Designing an antibody Fv against ribosomal protein L11 methyltransferase

The target is ribosomal protein L11 methyltransferase from Bacillales: MENYIEAMPGNLLHDETEKFDIVIANILAHIIEEMIEDAYNTLNEDGYFITSGIIEEKHEAILEQMERVGFKIISIDHDNSWVCIVGQKVSE

The starting Fv, with each chain numbered sequentially: VH: EVQLVESGGGLVQPGGSLRLSCAASGFTFSNSLVHWVRQSPGKGLEWVARIYLNYNRKRYADSVKGRFTISADTSKNTAYLQMNSLRAEDTAIYYCSREIYRGSKRDDYWGQGTLVTVSS VL: DIQMTQSPILLSASVGDRVTITCRASQDIQKQVAWYQQRTNGSPRLLIYSTSKRQSGVPSRFSGSRSGTDFTLTISSLQPEDIADYYCQQEYISPYTFGAGTKVEIK

Here is the predicted structure of the unmutated complex.
């Protein structure tokens, strides 16, 4: 059974000690930027970080920060002016 | 012992081409970003390009877009910078660096640089 | 492109002095600043990343801080081996621009 958590305004995983297979963030882009590192640390190996609600103007910065933390980018999907980016924490 | 060695620099005429190499040894590759950074004699540092080695994702400075191509051969643990249509302002020492993250901890490695001189 | 305005260009200080070098980003870049040291005839060496995280092997006299878009590298007690050029770099979004550099010398 997959184990997942959804980040929300007011809970961006800073204090999270349990590991999850999926982290979901459908929140404002600047808030996603603040939690990318914590999302990576909260994921089990091979787990997924699913981001959505990213405005077009911010998606490249988020993409580059996700790569920098170590995510493999699985998909980038545009729906009108909103972007969804899926990254995977891959085994070393 | 981690080492980076740049090679391929030299003297070339304007409009010419060079291919730089950045060979790494002494570590197991993972989640690695490779950057090229250049420094003109007497000037500061200028970021040129980067590639995310595992996924072949590339970025370039505006001053080199369309003229330079960064690439990598992960089986050889080597990155390359193909420089075409060279200009005098491309004259610089070219450094490669590797940036590796392990969670939130970063490791950086820099080579000693290779000189590119573009002159008539 | 994001500009990194670095000051001062030249810093002369005595051994033991506290010195500070400042970079101002032209827009919000979160905490995504790195600081490098470059000694004469040497390659750049990472000192600080993510504003305030000290790289392994860097002496504790080096520290970094942020106030909004202003970033500061501090050397709490300048040593002779700290004679070098220092550069900030924004790492928020490509192109990852450097500041113009600060030459630190002993007077």
């Amino acid at each position: 059974m997959e184990n997942y958590i959804e980040a929300m305004p007011g809970n961006l995983l800073h204090d999270e000690t349990e590991k999850f297979d999926i982290v979901i963030a459908n929140i404002l882009a600047h808030i996603i930027e603040e939690m990318i590192e914590d999302a990576y640390n909260t994921l089990n190996e091979d787990g997924y970080f699913i981001t959505s609600g990213i405005i077009e103007e911010k998606h490249e910065a988020i993409l580059e920060q996700m790569e920098r933390v170590g995510f493999k980018i699985i998909s980038i999907d545009h729906d009108n002016s909103w972007v969804c980016i899926v990254g995977q924490k891959v085994s070393e | 012992e981690v080492q980076l060695v740049e090679s391929g620099g030299g003297l070339v005429q304007p409009g010419g081409s060079l291919r730089l190499s950045c060979a790494a040894s002494g570590f197991t590759f993972s989640n690695s970003l490779v950057h090229w950074v250049r420094q003109s004699p007497g000037k500061g540092l200028e970021w040129v390009a980067r590639i995310y080695l595992n996924y072949n994702r590339k970025r370039y400075a505006d001053s080199v877009k369309g003229r330079f191509t960064i690439s990598a051969d992960t089986s050889k643990n080597t990155a390359y910078l193909q420089m075409n249509s060279l200009r005098a302002e491309d004259t610089a020492i070219y450094y490669c660096s590797r940036e590796i993250y392990r969670g939130s901890k970063r490791d950086d490695y820099w080579g000693q640089g290779t000189l590119v001189t573009v002159s008539s | 492109d994001i500009q990194m305005t670095q000051s001062p260009i030249l810093l002369s200080a005595s051994v033991g002095d506290r010195v500070t070098i400042t970079c101002r980003a032209s827009q919000d870049i979160q905490k995504q600043v790195a600081w490098y040291q470059q000694r004469t005839n040497g390659s750049p060496r990472l000192l600080i990343y993510s504003t305030s995280k000290r790289q392994s092997g860097v002496p504790s006299r080096f520290s970094g801080s942020r106030s909004g878009t202003d970033f500061t590298l501090t050397i709490s007690s300048l040593q002779p081996e700290d004679i070098a050029d220092y550069y900030c770099q924004q790492e928020y979004i490509s192109p990852y621009t450097f500041g113009a550099g600060t030459k630190v010398e002993i007077k």

Every structure and binding outcome here comes from computation rather than experiment.

Q: What do R to Y at VH position 57 and S to I at VH position 104 do to the predicted strength of the complex?

A: They weaken it, so the starting design remains the current lead. VH Y57 trades a salt bridge with target E67 for packing and a hydrogen bond to the backbone of target I73. VH I104 rests against target E37, as the serine does. Neither change can be blamed alone.

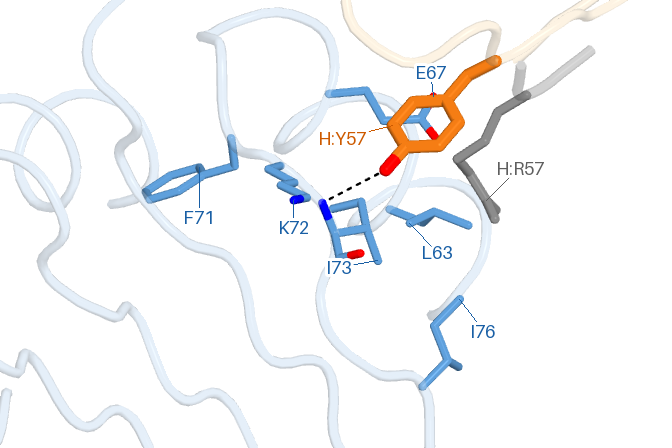
R to Y at VH position 57 near target E67 and I73, with the old side chain gray, the new one orange and target residues blue. Each close-up shows one of several predicted models, with close polar atoms joined by dashes; the discussion ignores those that don't recur across predictions.

Q: What is the predicted effect on binding of Y to N at VH position 55?

A: Positive, and this variant becomes the current lead. The tyrosine lies against target K72, whereas the asparagine hydrogen-bonds to target E67. Nearby in CDR-H2, VH Y52 gains contact with target F71, and VH N54 with target K72. Removing the bulky ring may let the loop settle closer.

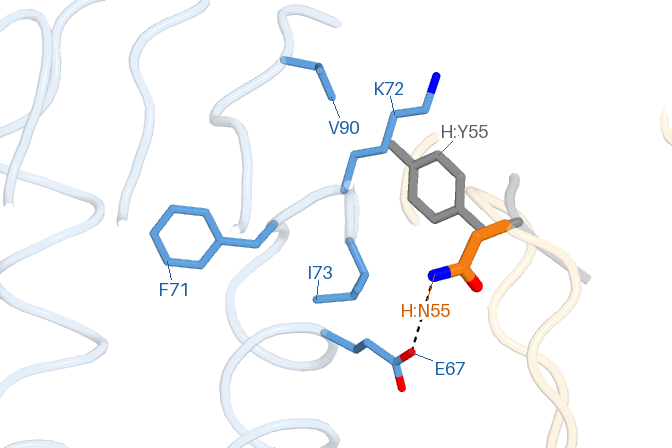
Y to N at VH position 55, with target E67, F71 and K72.

Q: Up, down or flat: modelled binding after Y to L at VH position 101 and R to Y at VH position 102?

A: Flat, so neither is kept. In CDR-H3, VH L101 still meets target R68 but exchanges target V69 for G70. VH Y102 gives up a salt bridge with target E92 and only grazes target Y40 and V69. A new hydrogen bond from VH N31 to the target G70 backbone may partly compensate.

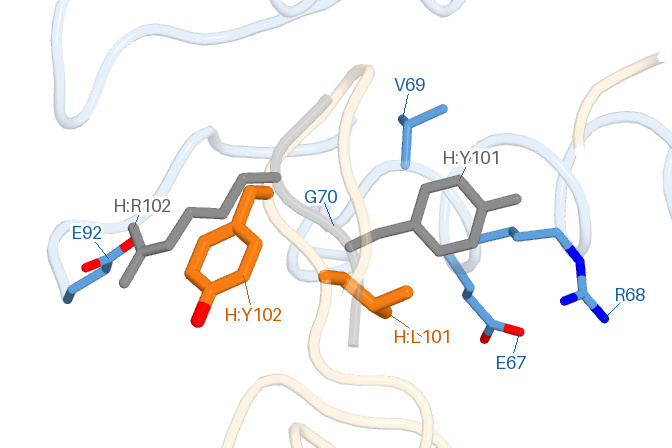
Y to L at VH position 101 and R to Y at VH position 102, with target R68, V69, G70 and E92.

Q: How does S to G at VL position 94 rank against the current lead in predicted binding?

A: Below it. This CDR-L3 serine hydrogen-bonds to target E64 through both backbone and side chain. Glycine keeps only the backbone bond, which suggests that the hydroxyl matters.

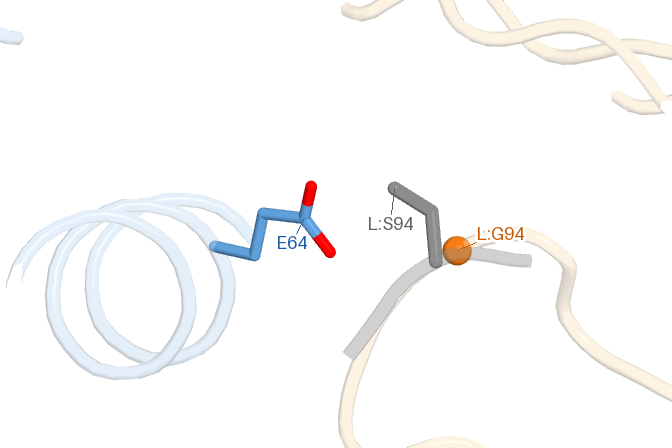
S to G at VL position 94, with target E64.

Q: What affinity shift is expected from G to S at VH position 103?

A: None to speak of. The glycine skims target E37, Y40 and N41, and the serine brushes only N41. VH S104 gains a hydrogen bond to target N41 while VH N55 loses its bond to target E67, possibly an even trade.

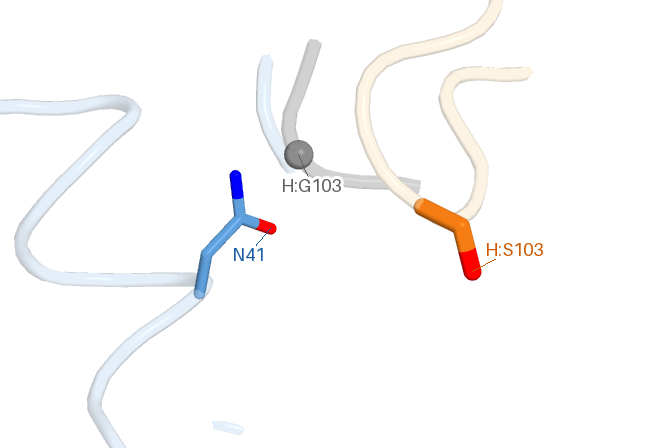
G to S at VH position 103 near target N41, with the old binder overlaid on the new pose.

Q: Were the binder to carry S to P at VL position 94, how would it fare?

A: It is predicted to fare far worse than the current lead. Proline has neither a hydroxyl nor a backbone NH, so it touches target E64 without either hydrogen bond. VL I93 also loses contact with target E60. A new salt bridge from VH R50 to target E64 apparently cannot compensate.

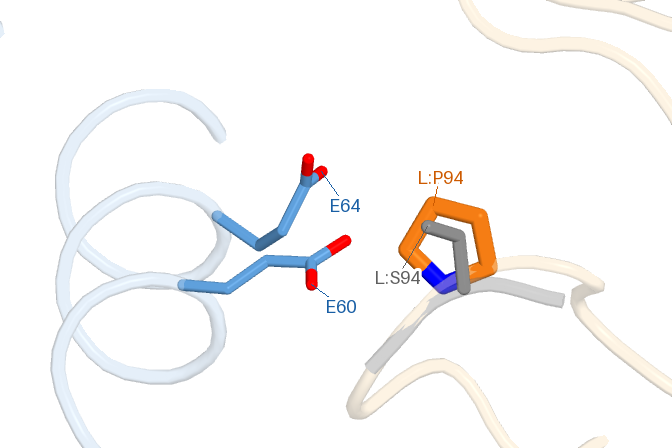
S to P at VL position 94, with target E60 and E64.

Q: What do R to G at VH position 57 and I to D at VL position 93 do to the computed strength of the complex?

A: They weaken it greatly. In the current lead, VH R57 pairs with target E67 and touches target L63, while VL I93 lies against target E60 and A61. The variant cannot be placed reliably, so its contacts are unknown. Repulsion between the aspartate and target E60 and E64 is plausible, but neither change is tested alone.

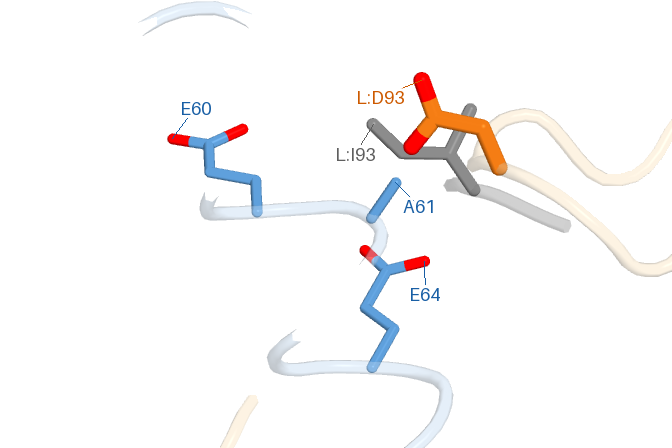
I to D at VL position 93, with target E60, A61 and E64.

Q: What is the modelled effect on binding of Y to K at VH position 52?

A: Neutral. The tyrosine hydrogen-bonds to the target backbone at E67, G70 and F71, and lysine keeps only the first of these. VH N31 picks up the bond to target G70, which may soften the loss.

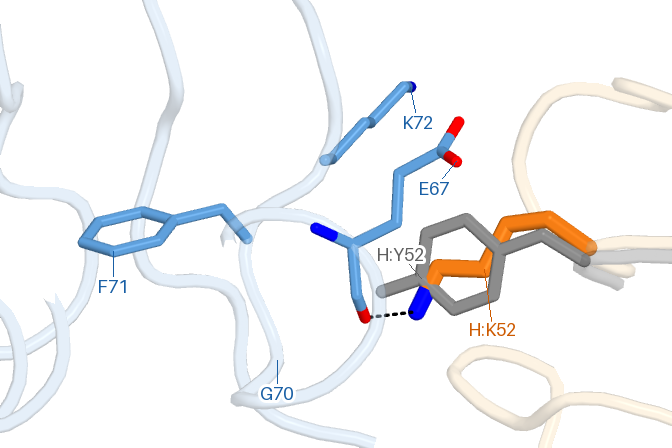
Y to K at VH position 52, with target E67, G70 and F71.

Q: Up, down or flat: predicted binding after N to S at VH position 55?

A: Flat. Serine drops the hydrogen bond to target E67 and hardly reaches the target. The earlier gain here therefore probably owes more to removing tyrosine than to making that bond.

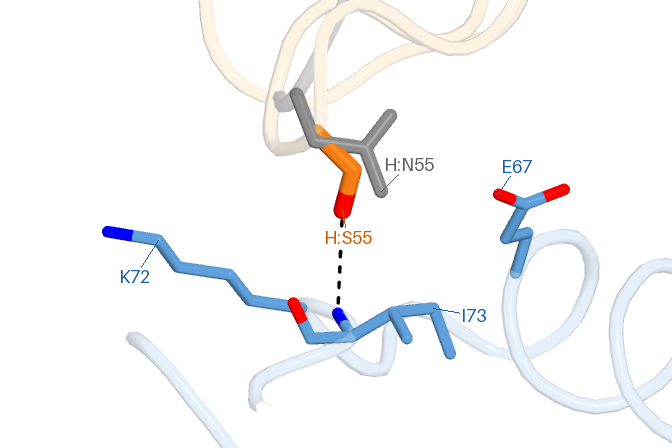
N to S at VH position 55, with target E67, K72 and I73.

Q: Where does a variant with S to T at VH position 30 and I to M at VL position 93 rank in predicted binding?

A: Below the current lead. In CDR-H1, VH S30 has no stable contact and the threonine only grazes target E92. VL M93 keeps target A61 but loses target E60, and VH N55 loses its bond to target E67. Methionine may fit less well than a branched side chain, though the two changes cannot be separated.

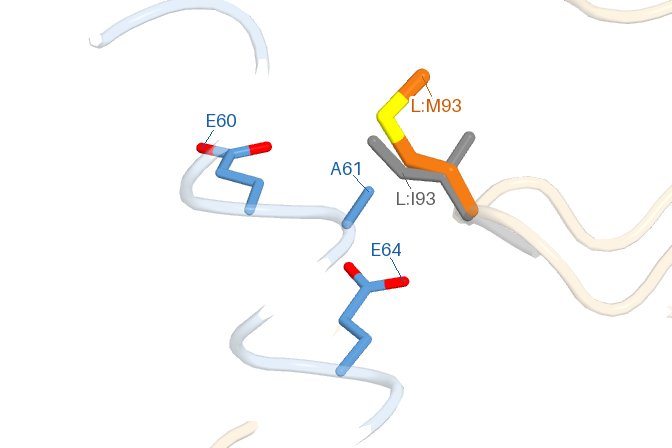
I to M at VL position 93, with target E60, A61 and E64.

Q: What affinity shift is expected from I to K at VH position 100 and Y to Q at VH position 101?

A: An increase, making this variant the current lead. Where isoleucine has no lasting contact, VH K100 forms a salt bridge with target E92. VH Q101 keeps contact with target V69 but not R68. Neighbouring VH R102 gains packing and a hydrogen bond with target Y40, plus a salt bridge with target E45. Positive charge seems to suit this acidic patch, but the credit belongs to the pair.

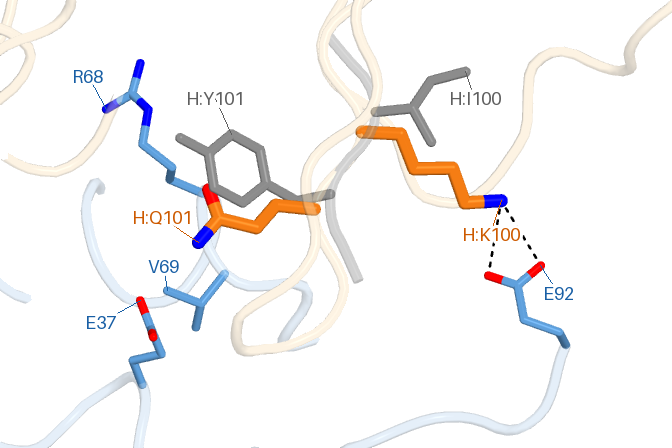
I to K at VH position 100 and Y to Q at VH position 101, with target R68, V69 and E92.

Q: Were the binder to carry N to R at VH position 54 and T to S at VL position 51, how would it fare?

A: On par with the current lead, by prediction. VH R54 still lies against target K72 and adds a salt bridge with target E92 and a hydrogen bond to the target G70 backbone. Neither residue at VL position 51, in CDR-L2, holds a steady contact. The contacts do not explain the lack of gain.

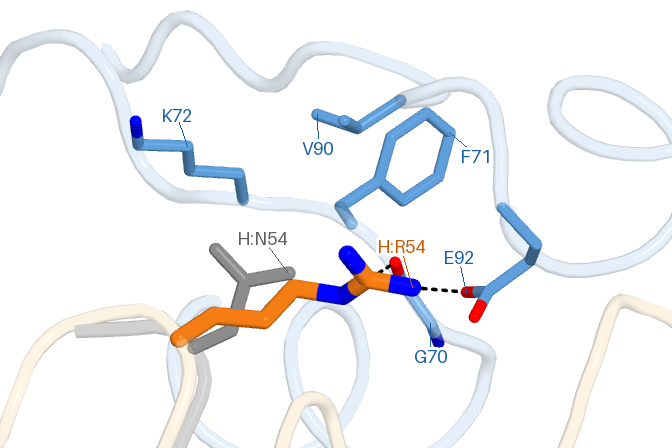
N to R at VH position 54, with target G70, K72 and E92.

Q: What does I to V at VL position 93 do to the predicted strength of the complex?

A: Nothing notable. Valine, also branched and nonpolar, covers target E60 and A61 as isoleucine does, so the extra carbon appears dispensable.

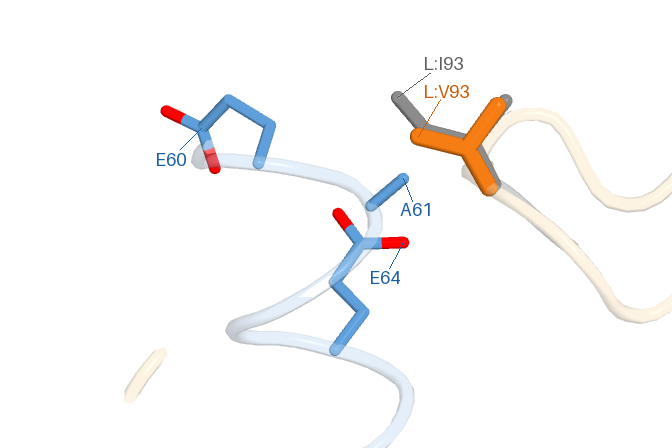
I to V at VL position 93, with target E60 and A61.

Q: What is the computed effect on binding of R to D at VH position 57?

A: Neutral. A salt bridge with target E67 gives way to contact between two negative charges. That would ordinarily carry a cost, so the contacts leave this result unexplained, but the bridge appears inessential.

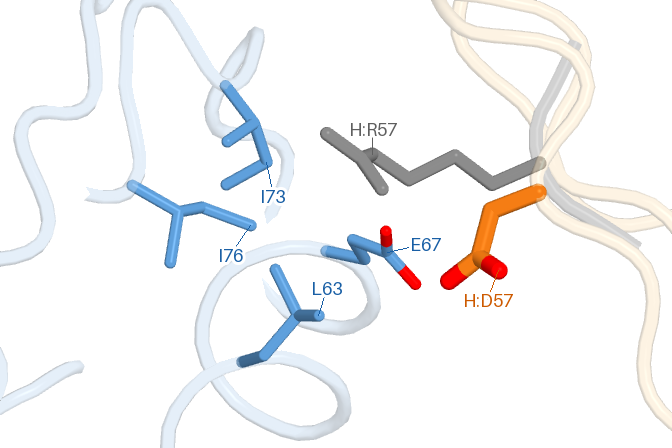
R to D at VH position 57, with target L63 and E67.

Q: Up, down or flat: modelled binding after N to R at VH position 54 alone?

A: Flat. The arginine again adds bonds to target G70 and E92, but VH N31 loses its hydrogen bond to E92 and VH R59 its packing on target E64. Already paired with VH K100 and R102, target E92 may have little more to offer.

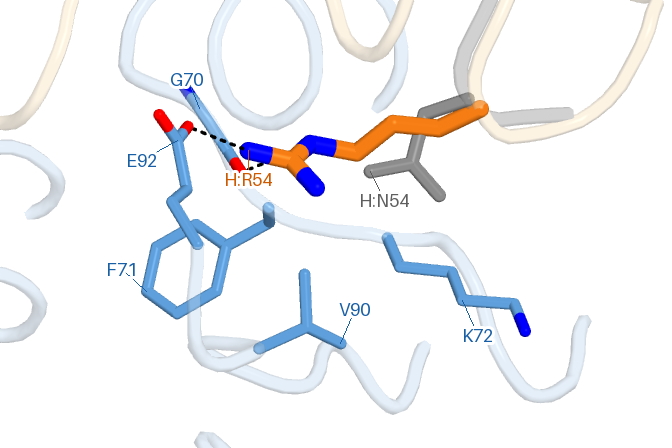
N to R at VH position 54, with target G70, F71, K72 and E92.

Q: How does G to L at VH position 103 rank against the current lead in predicted binding?

A: Level with it. Leucine exchanges a backbone hydrogen bond with target V69 for packing against target Y40 and N41. Meanwhile VH R102 loses its packing on Y40 and its bond to the target V90 backbone, so gains and losses may cancel.

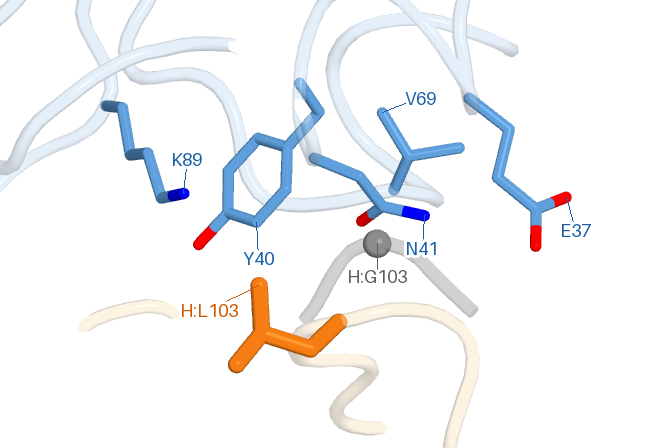
G to L at VH position 103, with target Y40, N41 and V69.

Q: What affinity shift is expected from G to D at VH position 103?

A: None to speak of. Aspartate replaces the backbone bond to target V69 with a salt bridge to target K89, apparently another even exchange.

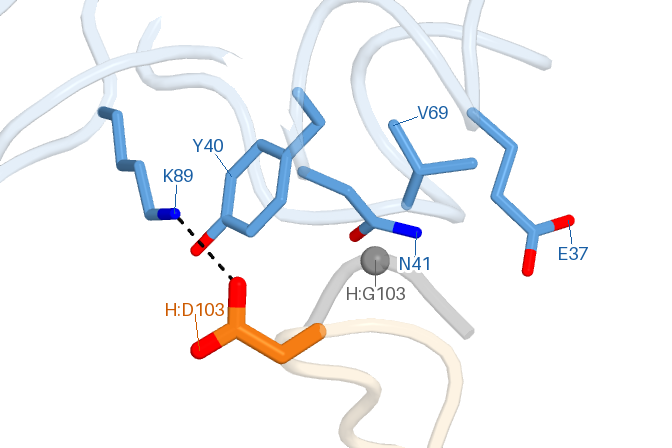
G to D at VH position 103, with target V69 and K89.

The best design carries three VH changes: Y to N at position 55, I to K at position 100 and Y to Q at position 101. Its interface is confidently modelled, and it is predicted to bind far better than the start.

Its sequence is: VH: EVQLVESGGGLVQPGGSLRLSCAASGFTFSNSLVHWVRQSPGKGLEWVARIYLNNNRKRYADSVKGRFTISADTSKNTAYLQMNSLRAEDTAIYYCSREKQRGSKRDDYWGQGTLVTVSS VL: DIQMTQSPILLSASVGDRVTITCRASQDIQKQVAWYQQRTNGSPRLLIYSTSKRQSGVPSRFSGSRSGTDFTLTISSLQPEDIADYYCQQEYISPYTFGAGTKVEIK

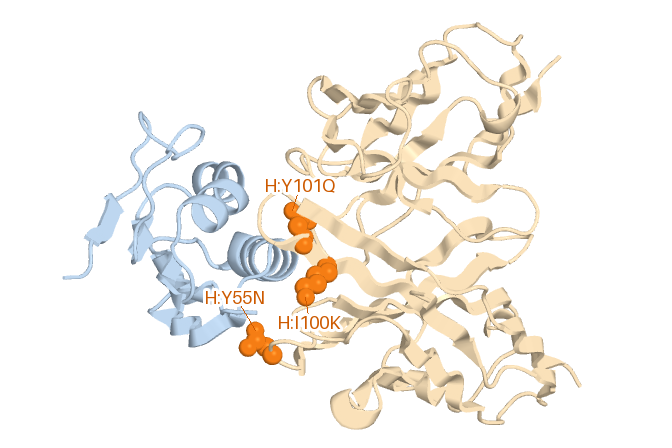
The whole final complex, with the target pale blue, the binder pale orange and side chains that differ from the start as orange spheres.

The predictions favor a binder that engages target E64, E67 and R68 with polar partners. The clearest need is serine at VL position 94, donating two hydrogen bonds to target E64. VH R50 and R59 pair with target glutamates, and VH E99 and VL E91 with target R68, though no variant tests these four. The predictions also favor a small polar residue at VH position 55, isoleucine or valine at VL position 93, and VH K100 with Q101, alongside R102, facing the patch around target V69, E45 and E92.

They disfavor glycine and especially proline at VL position 94, and tyrosine at VH position 55. Aspartate or methionine at VL position 93, tyrosine or glycine at VH position 57 and isoleucine at VH position 104 are suspect, but only from paired changes. VH positions 52, 54 and 103 tolerate the alternatives tried, and at the latter two an added salt bridge brings no predicted gain.